Reading the interface of a helical minibinder on a discoidin domain protein

The starting design is a 65-residue minibinder that lays two helices against a largely loop-built surface of a discoidin domain-containing protein from Burkholderiales. Every structure and binding outcome described here is computed, and none is measured.

Target sequence, possibly one domain of the protein: MITTTLRCAALAASLLPGLALATGPVSLTDQPGVSATASSCFQSADCAAGRWSAANVFDNLAYVAGIGGNAWNAGTWASALAPAWVRVDLGRLAQIDSVVLRFTDNQGGWNGYENLYELRGSADGQAWQLLGSGALVDITGNADALTDTYQWASGAQPTLRLLEYRVVGGRHWAALDEMDVTGTAVSAVPEPGAWALMAAGLGLLGLRAQRSRLARAGR

Starting binder: MLSEEKQEILKDFLGQFEQIAKGFEKVRSENPEGDPEFEKILISMAKNNLKDFLKAFGLPPIDLF

Modelled complex:
């Protein structure tokens, strides 16, 4: 009983320094707890799953022409009045160092280009910040993956939880292969209640285990 | 019988032609005098969609236009 409690405390203590040591920029879209939603998805009414679902923009699987899938596709023609969008929730607040948008090459040298798009971000899902925009032009004769990259210098990084690729016009599919976000998770001060509840919960479990052992030992 | 992967490719092929038809409707509704560049892109998309479908099913290429 005491040994089990000490092992649990030692395990918890060993994890805390690891979190403190992870201070440099990392792939935020590769972390657990990332999710995505979209305005619509081709062949999928709820965008929750399938070949063209929203989550494909962070799965690190490339779109392959002729096979399909591994990308988000809106299944609609976007306009300023009816935009098509995919939104990534990082699952945490973070300082953003870069965003890489990778476009599909699903048209044999064409891809999701020739669209007007905006990249938008939010810390809370209510106030949105324009991070950048693109007016993509068809680049015929190049079947390679195409990207747009957004970078912020030290001290200029936005602090965001949500990022949105938003197609507002153009003459091609509203689609995206990947959104790769690099940055540093913000060490949010834990809510005092959450910290207190976790500490109280762990303490109560330890005390109950200790009291149970002491009661048995008296027998 | 078609494999599950080929069934998905066939569904995508058919659905993409439906979206291309909606693209022509969009041109007509937004540009009463036409949008030749958008129509050229829609035709190119249709050709590429057919090419990719034929390749995925092991069929020889067809030059329709």
């Amino acid at each position: 009983m005491i040994t089990t409690t000490l092992r649990c405390a030692a395990l918890a203590a060993s994890l805390l320094p690891g979190l403190a040591l992870a201070t440099g920029p990392v792939s935020l879209t590769d972390q657990p707890g990332v999710s995505a939603t979209a305005s619509s998805c081709f062949q999928s009414a709820d965008c929750a799953a399938g070949r063209w679902s929203a989550a494909n923009v962070f799965d690190n699987l490339a779109y392959v022409a002729g096979i399909g899938g591994n990308a988000w596709n809106a299944g609609t023609w976007a306009s300023a009045l009816a935009p098509a969008w995919v939104r990534v929730d990082l699952g945490r607040l973070a300082q953003i160092d870069s965003v890489v948008l990778r476009f599909t090459d699903n048209q044999g040298g064409w891809n999701g280009y020739e669209n007007l798009y905006e990249l938008r971000g939010s810390a809370d899902g209510q106030a949105w910040q324009l991070l950048g925009s693109g007016a993509l032009v068809d680049i015929t004769g190049n079947a390679d993956a195409l990207t747009d990259t957004y970078q912020w210098a030290s001290g200029a990084q936005p602090t965001l939880r949500l990022l949105e690729y938003r197609v507002v016009g153009g003459r091609h599919w509203a689609a995206l292969d990947e959104m790769d976000v690099t940055g540093t998770a913000v060490s949010a001060v834990p809510e005092p209640g959450a910290w207190a509840l976790m500490a109280a919960g762990l303490g109560l479990l330890g005390l109950r285990a200790q009291r149970s052992r002491l009661a048995r030992a008296g027998r | 019988m078609l494999s599950e992967e080929k069934q998905e490719i066939l569904k995508d092929f058919l659905g993409q032609f439906e979206q291309i038809a909606k693209g022509f409707e969009k041109v007509r509704s937004e540009n009463p005098e036409g949008d030749p560049e958008f129509e050229k892109i829609l035709i190119s998309m249709a050709k590429n969609n057919l090419k990719d479908f034929l390749k995925a099913f092991g069929l020889p290429p067809i030059d329709l236009f």

The binder's first helix runs along the target's Ile67, Arg51, Trp52, Phe42, Trp173 and Trp77. The second helix also meets Trp77 and Trp173, along with the target's Trp110, Arg171, His172 and Gly66. The binder's Asp12 and Asp35 form salt bridges with the target's Arg51 and Arg171, respectively. Each design below adds mutations to the running best, at first the starting design, and is compared with it.

1. What does Phe38→Arg do in the binder's second helix? It is predicted to be severely damaging. Phe38 lies against the target's Trp77 and Arg171, whereas the mutant cannot be placed on the target with confidence. Arginine probably gives up a nonpolar contact while bringing positive charge next to a target arginine.

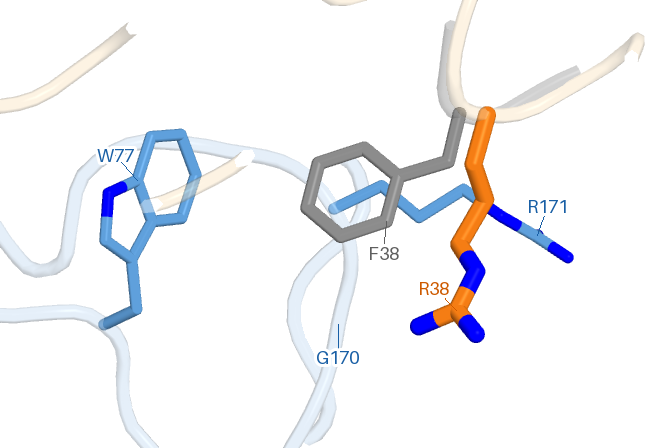
Phe38→Arg laid onto the earlier pose near the target's Trp77, Gly170 and Arg171, with the old side chain gray, the new one orange and target residues blue. Dashes in these pictures mark polar contacts in a single prediction; the text follows the consensus of the predictions, so the two can differ.

2. How does Gln19→Ala, in the first helix, fare? This design underperforms badly in silico, and its binding mode is uncertain. Gln19 rests against the target's Phe42, Gly75 and Trp173, and its backbone hydrogen-bonds to Trp77. Alanine could still offer that backbone bond, so the likely problem is the space its short side chain leaves empty.

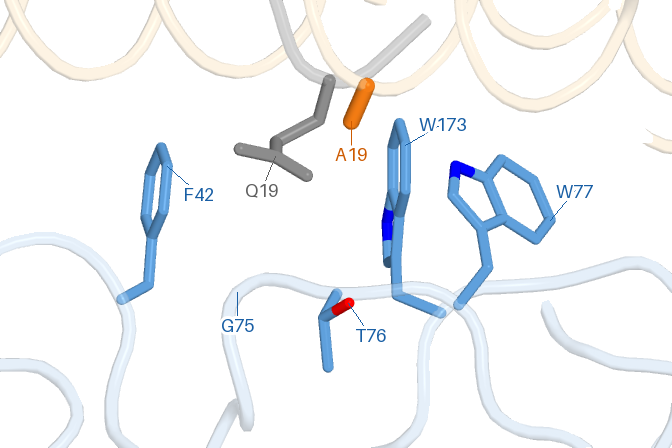
Gln19→Ala with the target's Phe42, Gly75, Thr76, Trp77 and Trp173.

3. What follows from Phe38→Tyr? The mutation is expected to reduce affinity sharply, and no reliable placement emerges. Tyrosine keeps the ring that meets the target's Trp77 and Arg171, adding only a hydroxyl. That polar tip may lack room or a hydrogen-bond partner here.

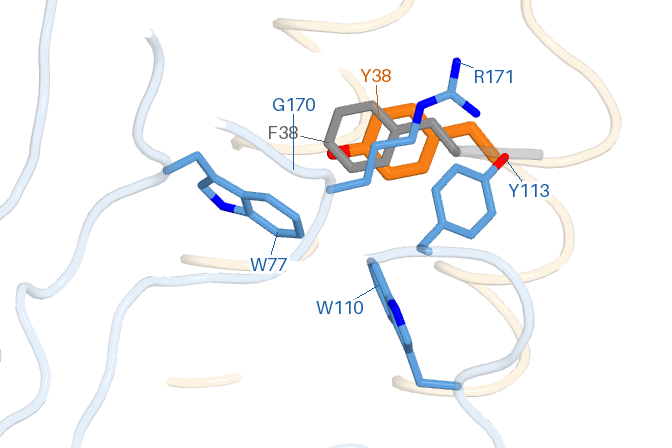
Phe38→Tyr with the target's Trp77, Trp110, Tyr113, Gly170 and Arg171.

4. What happens with Asp35→Tyr, in the loop between the binder's helices? The prediction is that it is highly damaging, leaving the complex poorly defined. Asp35 pairs with the target's Arg171, and neutral tyrosine cannot make that salt bridge. The lost charge may be responsible, though a bulky ring could also disturb the loop.

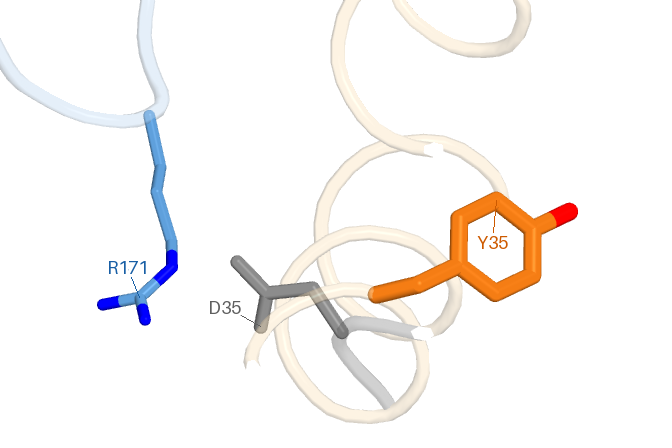
Asp35→Tyr laid onto the earlier pose beside the target's Arg171.

5. What is the effect of Glu8→Phe, early in the first helix? It underperforms in silico, again without a dependable binding mode. Glu8 lies against the target's Arg51. Although the two form no salt bridge in the model, an acidic neighbor plausibly suits the arginine better than a hydrophobic ring does.

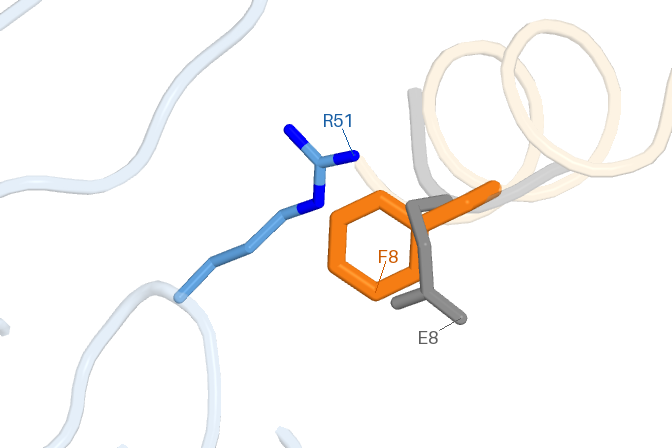
Glu8→Phe beside the target's Arg51.

6. Does Ser44→Asp, in the second helix, change anything? It is predicted to be tolerated, with no clear gain, so the starting design remains the running best. Ser44 only grazes the target's Trp110, and aspartate makes no lasting contact. A salt bridge appears between the binder's Glu37 and the target's Arg171, but brings no evident overall benefit.

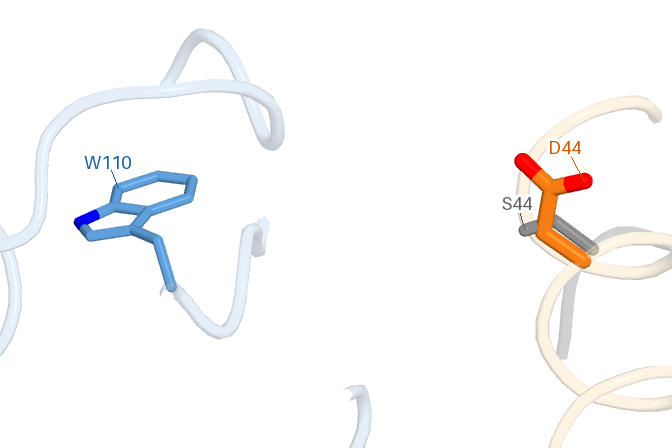
Ser44→Asp near the target's Trp110.

7. How does the combination Ile9→Ser/Asp12→Pro/Ile20→Leu/Glu37→Lys behave? It is expected to reduce affinity greatly, and the model cannot settle on a placement. In the first helix, Ile9 touches the target's Ile67 and Ile20 its Trp173. Asp12 lies against the target's Phe42 and Trp52, hydrogen-bonds to Trp52 and pairs with Arg51. Proline cannot supply those polar bonds and tends to break helices, while serine shrinks a hydrophobic contact. In the second helix, lysine puts positive charge where Glu37 brushes the target's Arg171. Proline is a natural suspect, but no mutation here is tested alone.

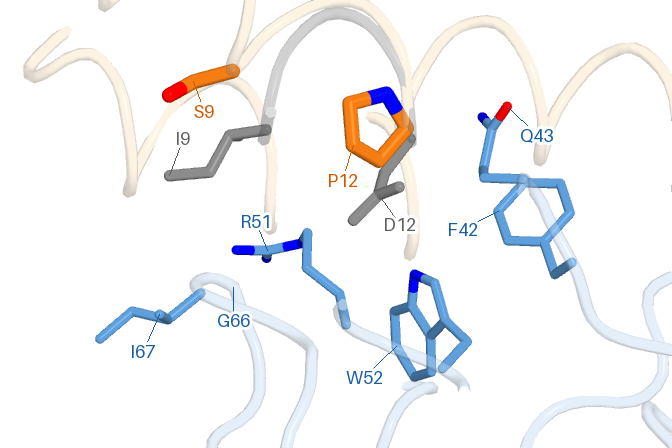
Asp12→Pro and Ile9→Ser laid onto the earlier pose with the target's Phe42, Gln43, Arg51, Trp52, Gly66 and Ile67.

8. What about Phe38→Leu? This design falls far short of the running best in silico, with no trustworthy arrangement of the two chains. Leucine is hydrophobic like phenylalanine, but shorter and branched, and it may fit poorly against the target's Trp77 and Arg171. Nonpolar character alone seems insufficient at this position.

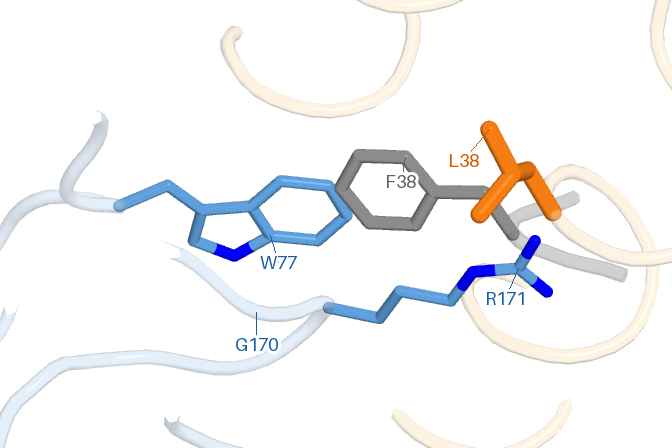
Phe38→Leu with the target's Trp77, Gly170 and Arg171.

9. What comes of Gln16→Phe, in the first helix? It is predicted to be advantageous and becomes the running best. Gln16 touches the target's Phe42 and Trp173; phenylalanine keeps both and also reaches Trp52. Replacing a polar amide with a nonpolar ring probably suits this aromatic cluster.

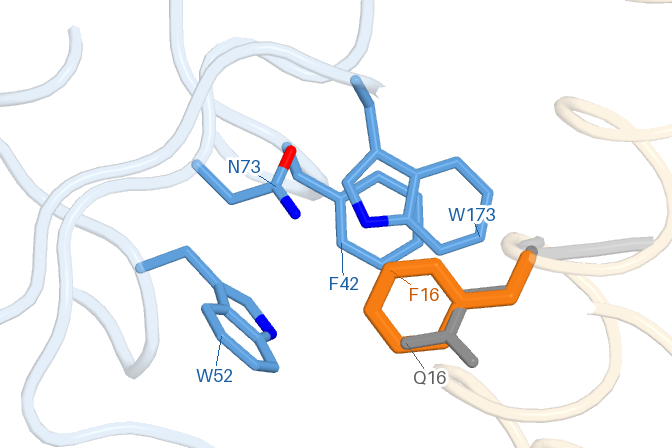
Gln16→Phe with the target's Phe42, Trp52, Asn73 and Trp173.

10. How does Phe16→Trp compare? It is expected to reduce affinity, so Phe16 stays. Tryptophan meets the same target residues, Phe42, Trp52 and Trp173, and the binder's Met45 and Asn48 even gain contact with the target's Trp110. The contacts do not explain the decline, though the larger ring may fit less comfortably.

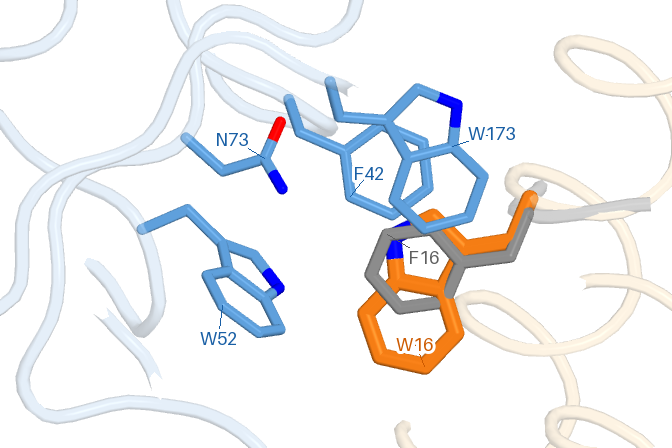
Phe16→Trp with the target's Phe42, Trp52, Asn73 and Trp173.

11. What does Gln19→Leu do? The design outperforms the running best in silico and replaces it, now carrying Phe16 and Leu19. In the preceding model, Gln19 hydrogen-bonds to the backbone of the target's Gly75 and touches Trp173. Leucine gives up that bond but nestles against Gly75, Thr76, Trp77 and Trp173, and the binder's backbone bond to Trp77 survives. Taken with the alanine result, this suggests that filling the space matters more than a polar side chain does.

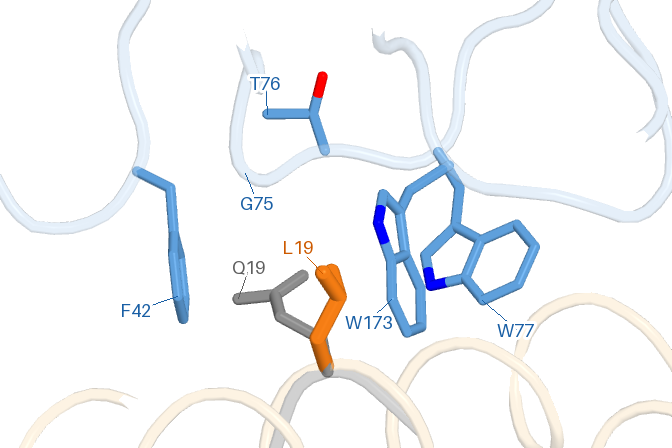
Gln19→Leu with the target's Phe42, Gly75, Thr76, Trp77 and Trp173.

12. What is the result of Phe16→Leu? Predicted affinity is essentially unchanged, and Phe16 is retained. In the running best, the ring touches the target's Phe42, Trp52, Trp110 and Trp173, while leucine reaches only Phe42 and Trp173. Position 16 therefore seems to favor a nonpolar side chain of moderate size, without requiring an aromatic one.

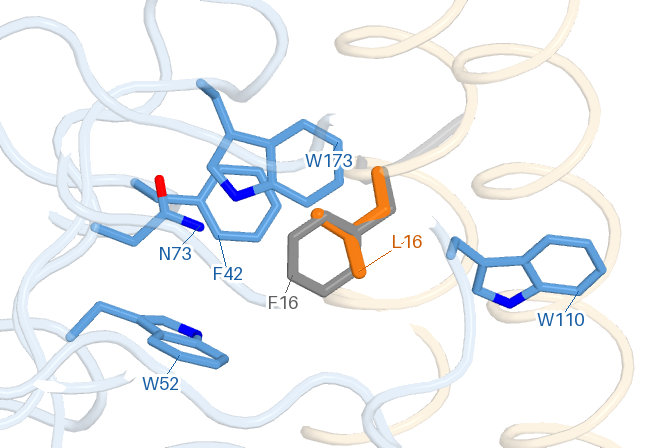
Phe16→Leu with the target's Phe42, Trp52, Asn73, Trp110 and Trp173.

13. How does Lys22→Glu/Ser44→Lys/Met45→Ile/Asp52→Asn perform? The set is expected to enhance affinity and is carried forward as the running best. Position 22, in the first helix, skims the target's Trp77 before and after. In the second helix, Lys44 only brushes the target's Asn111, which Ser44 had come to rest against, and Ile45 keeps methionine's contacts with the target's His172 and Trp173. Asp52 touches the target's Gly66 and hydrogen-bonds to Trp110; Asn52 instead touches Ala65 and bonds to the backbone of Asn106. Elsewhere, the binder's Ala56 gains the target's Gly66 and Ile67, while Leu19 trades its packing against Trp77 for Phe42. Asparagine's amide can donate a hydrogen bond, unlike charged aspartate, and may help reseat the helix, but the gain belongs to the set as a whole.

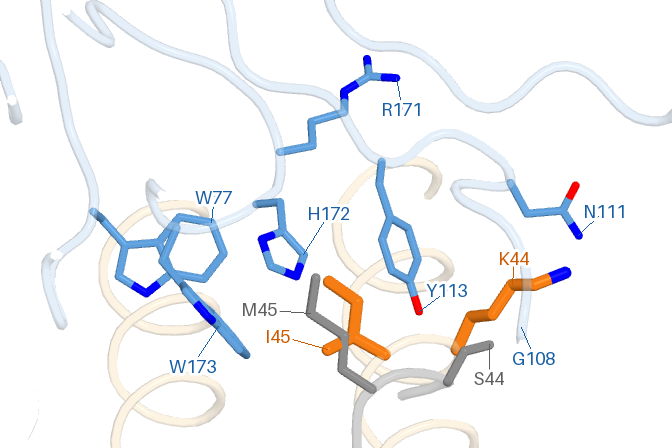
Met45→Ile and Ser44→Lys with the target's Trp77, Gly108, Asn111, Tyr113, Arg171, His172 and Trp173.

14. What does Asn49→Asp do in the second helix? It is predicted to be neutral and is not kept. Both side chains make only glancing contact with the target's Trp173, which may be why the added charge matters so little.

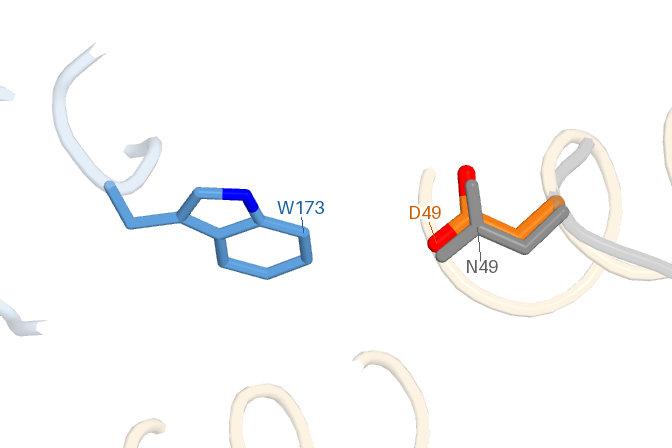
Asn49→Asp near the target's Trp173.

15. How does Phe38→Met fare? It performs on a par with the running best in silico, and Phe38 stays. Methionine preserves the contacts with the target's Trp77 and Arg171. Its flexible, unbranched, nonpolar chain may adapt to the space in a way that leucine, tyrosine and arginine do not. Those were tested in the starting design, however, so the improved interface could also be more forgiving.

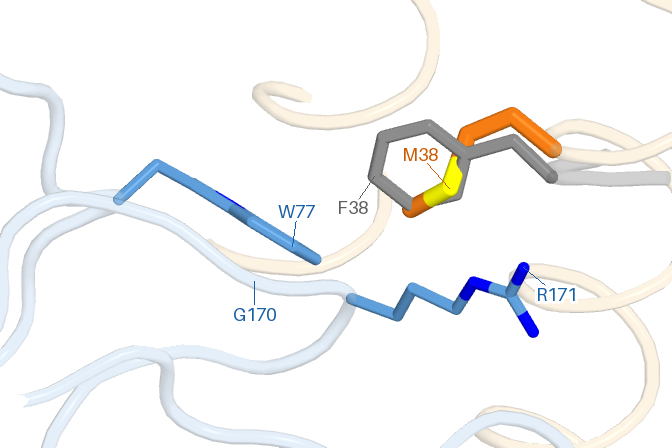
Phe38→Met with the target's Trp77, Gly170 and Arg171.

The best overall is design 13, which carries Gln16→Phe/Gln19→Leu/Lys22→Glu/Ser44→Lys/Met45→Ile/Asp52→Asn. It far outperforms the starting design in silico, and its interface is modelled with confidence.

Final binder: MLSEEKQEILKDFLGFFELIAEGFEKVRSENPEGDPEFEKILIKIAKNNLKNFLKAFGLPPIDLF

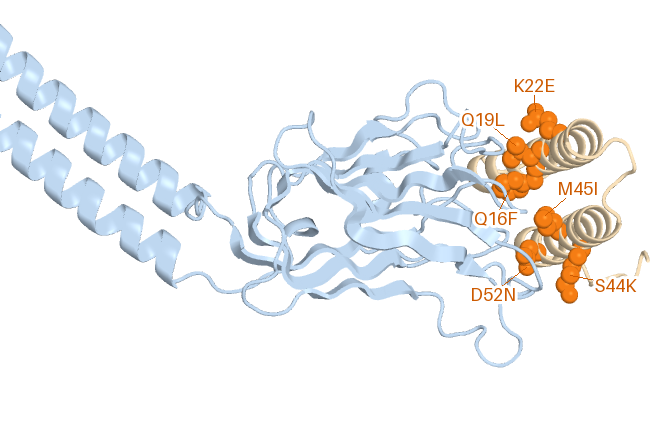
The whole final complex, with the target pale blue, the binder pale orange and side chains that differ from the start as orange spheres.

The predictions favor a binder that covers the target's aromatic loop residues with well-fitted nonpolar side chains. That means phenylalanine or leucine at binder position 16, against Phe42 and Trp173; leucine at 19, beside Gly75, with its backbone bonded to Trp77; and phenylalanine at 38, against Trp77 and Arg171, with methionine an option in the improved design. The binder's Ile20, Leu42 and Ile45 extend this cover over Trp173, Trp77 and His172.

Around that core, the models favor keeping the binder's Glu8 and Asp12 near the target's Arg51, though Asp12 is changed only in combination. Asp35 also seems worth keeping, even though its salt bridge is not among the final contacts. The binder's Asn48 and Asn52 bond to the backbone of the target's Asn106, and Ile9 and Ala56 meet its Ile67, although their separate contributions are untested. Binder positions 44 and 49 appear more permissive. The predictions argue against tryptophan at 16, alanine at 19, arginine, tyrosine or leucine at 38, aromatic replacements for the acids at 8 and 35, and probably proline within the first helix.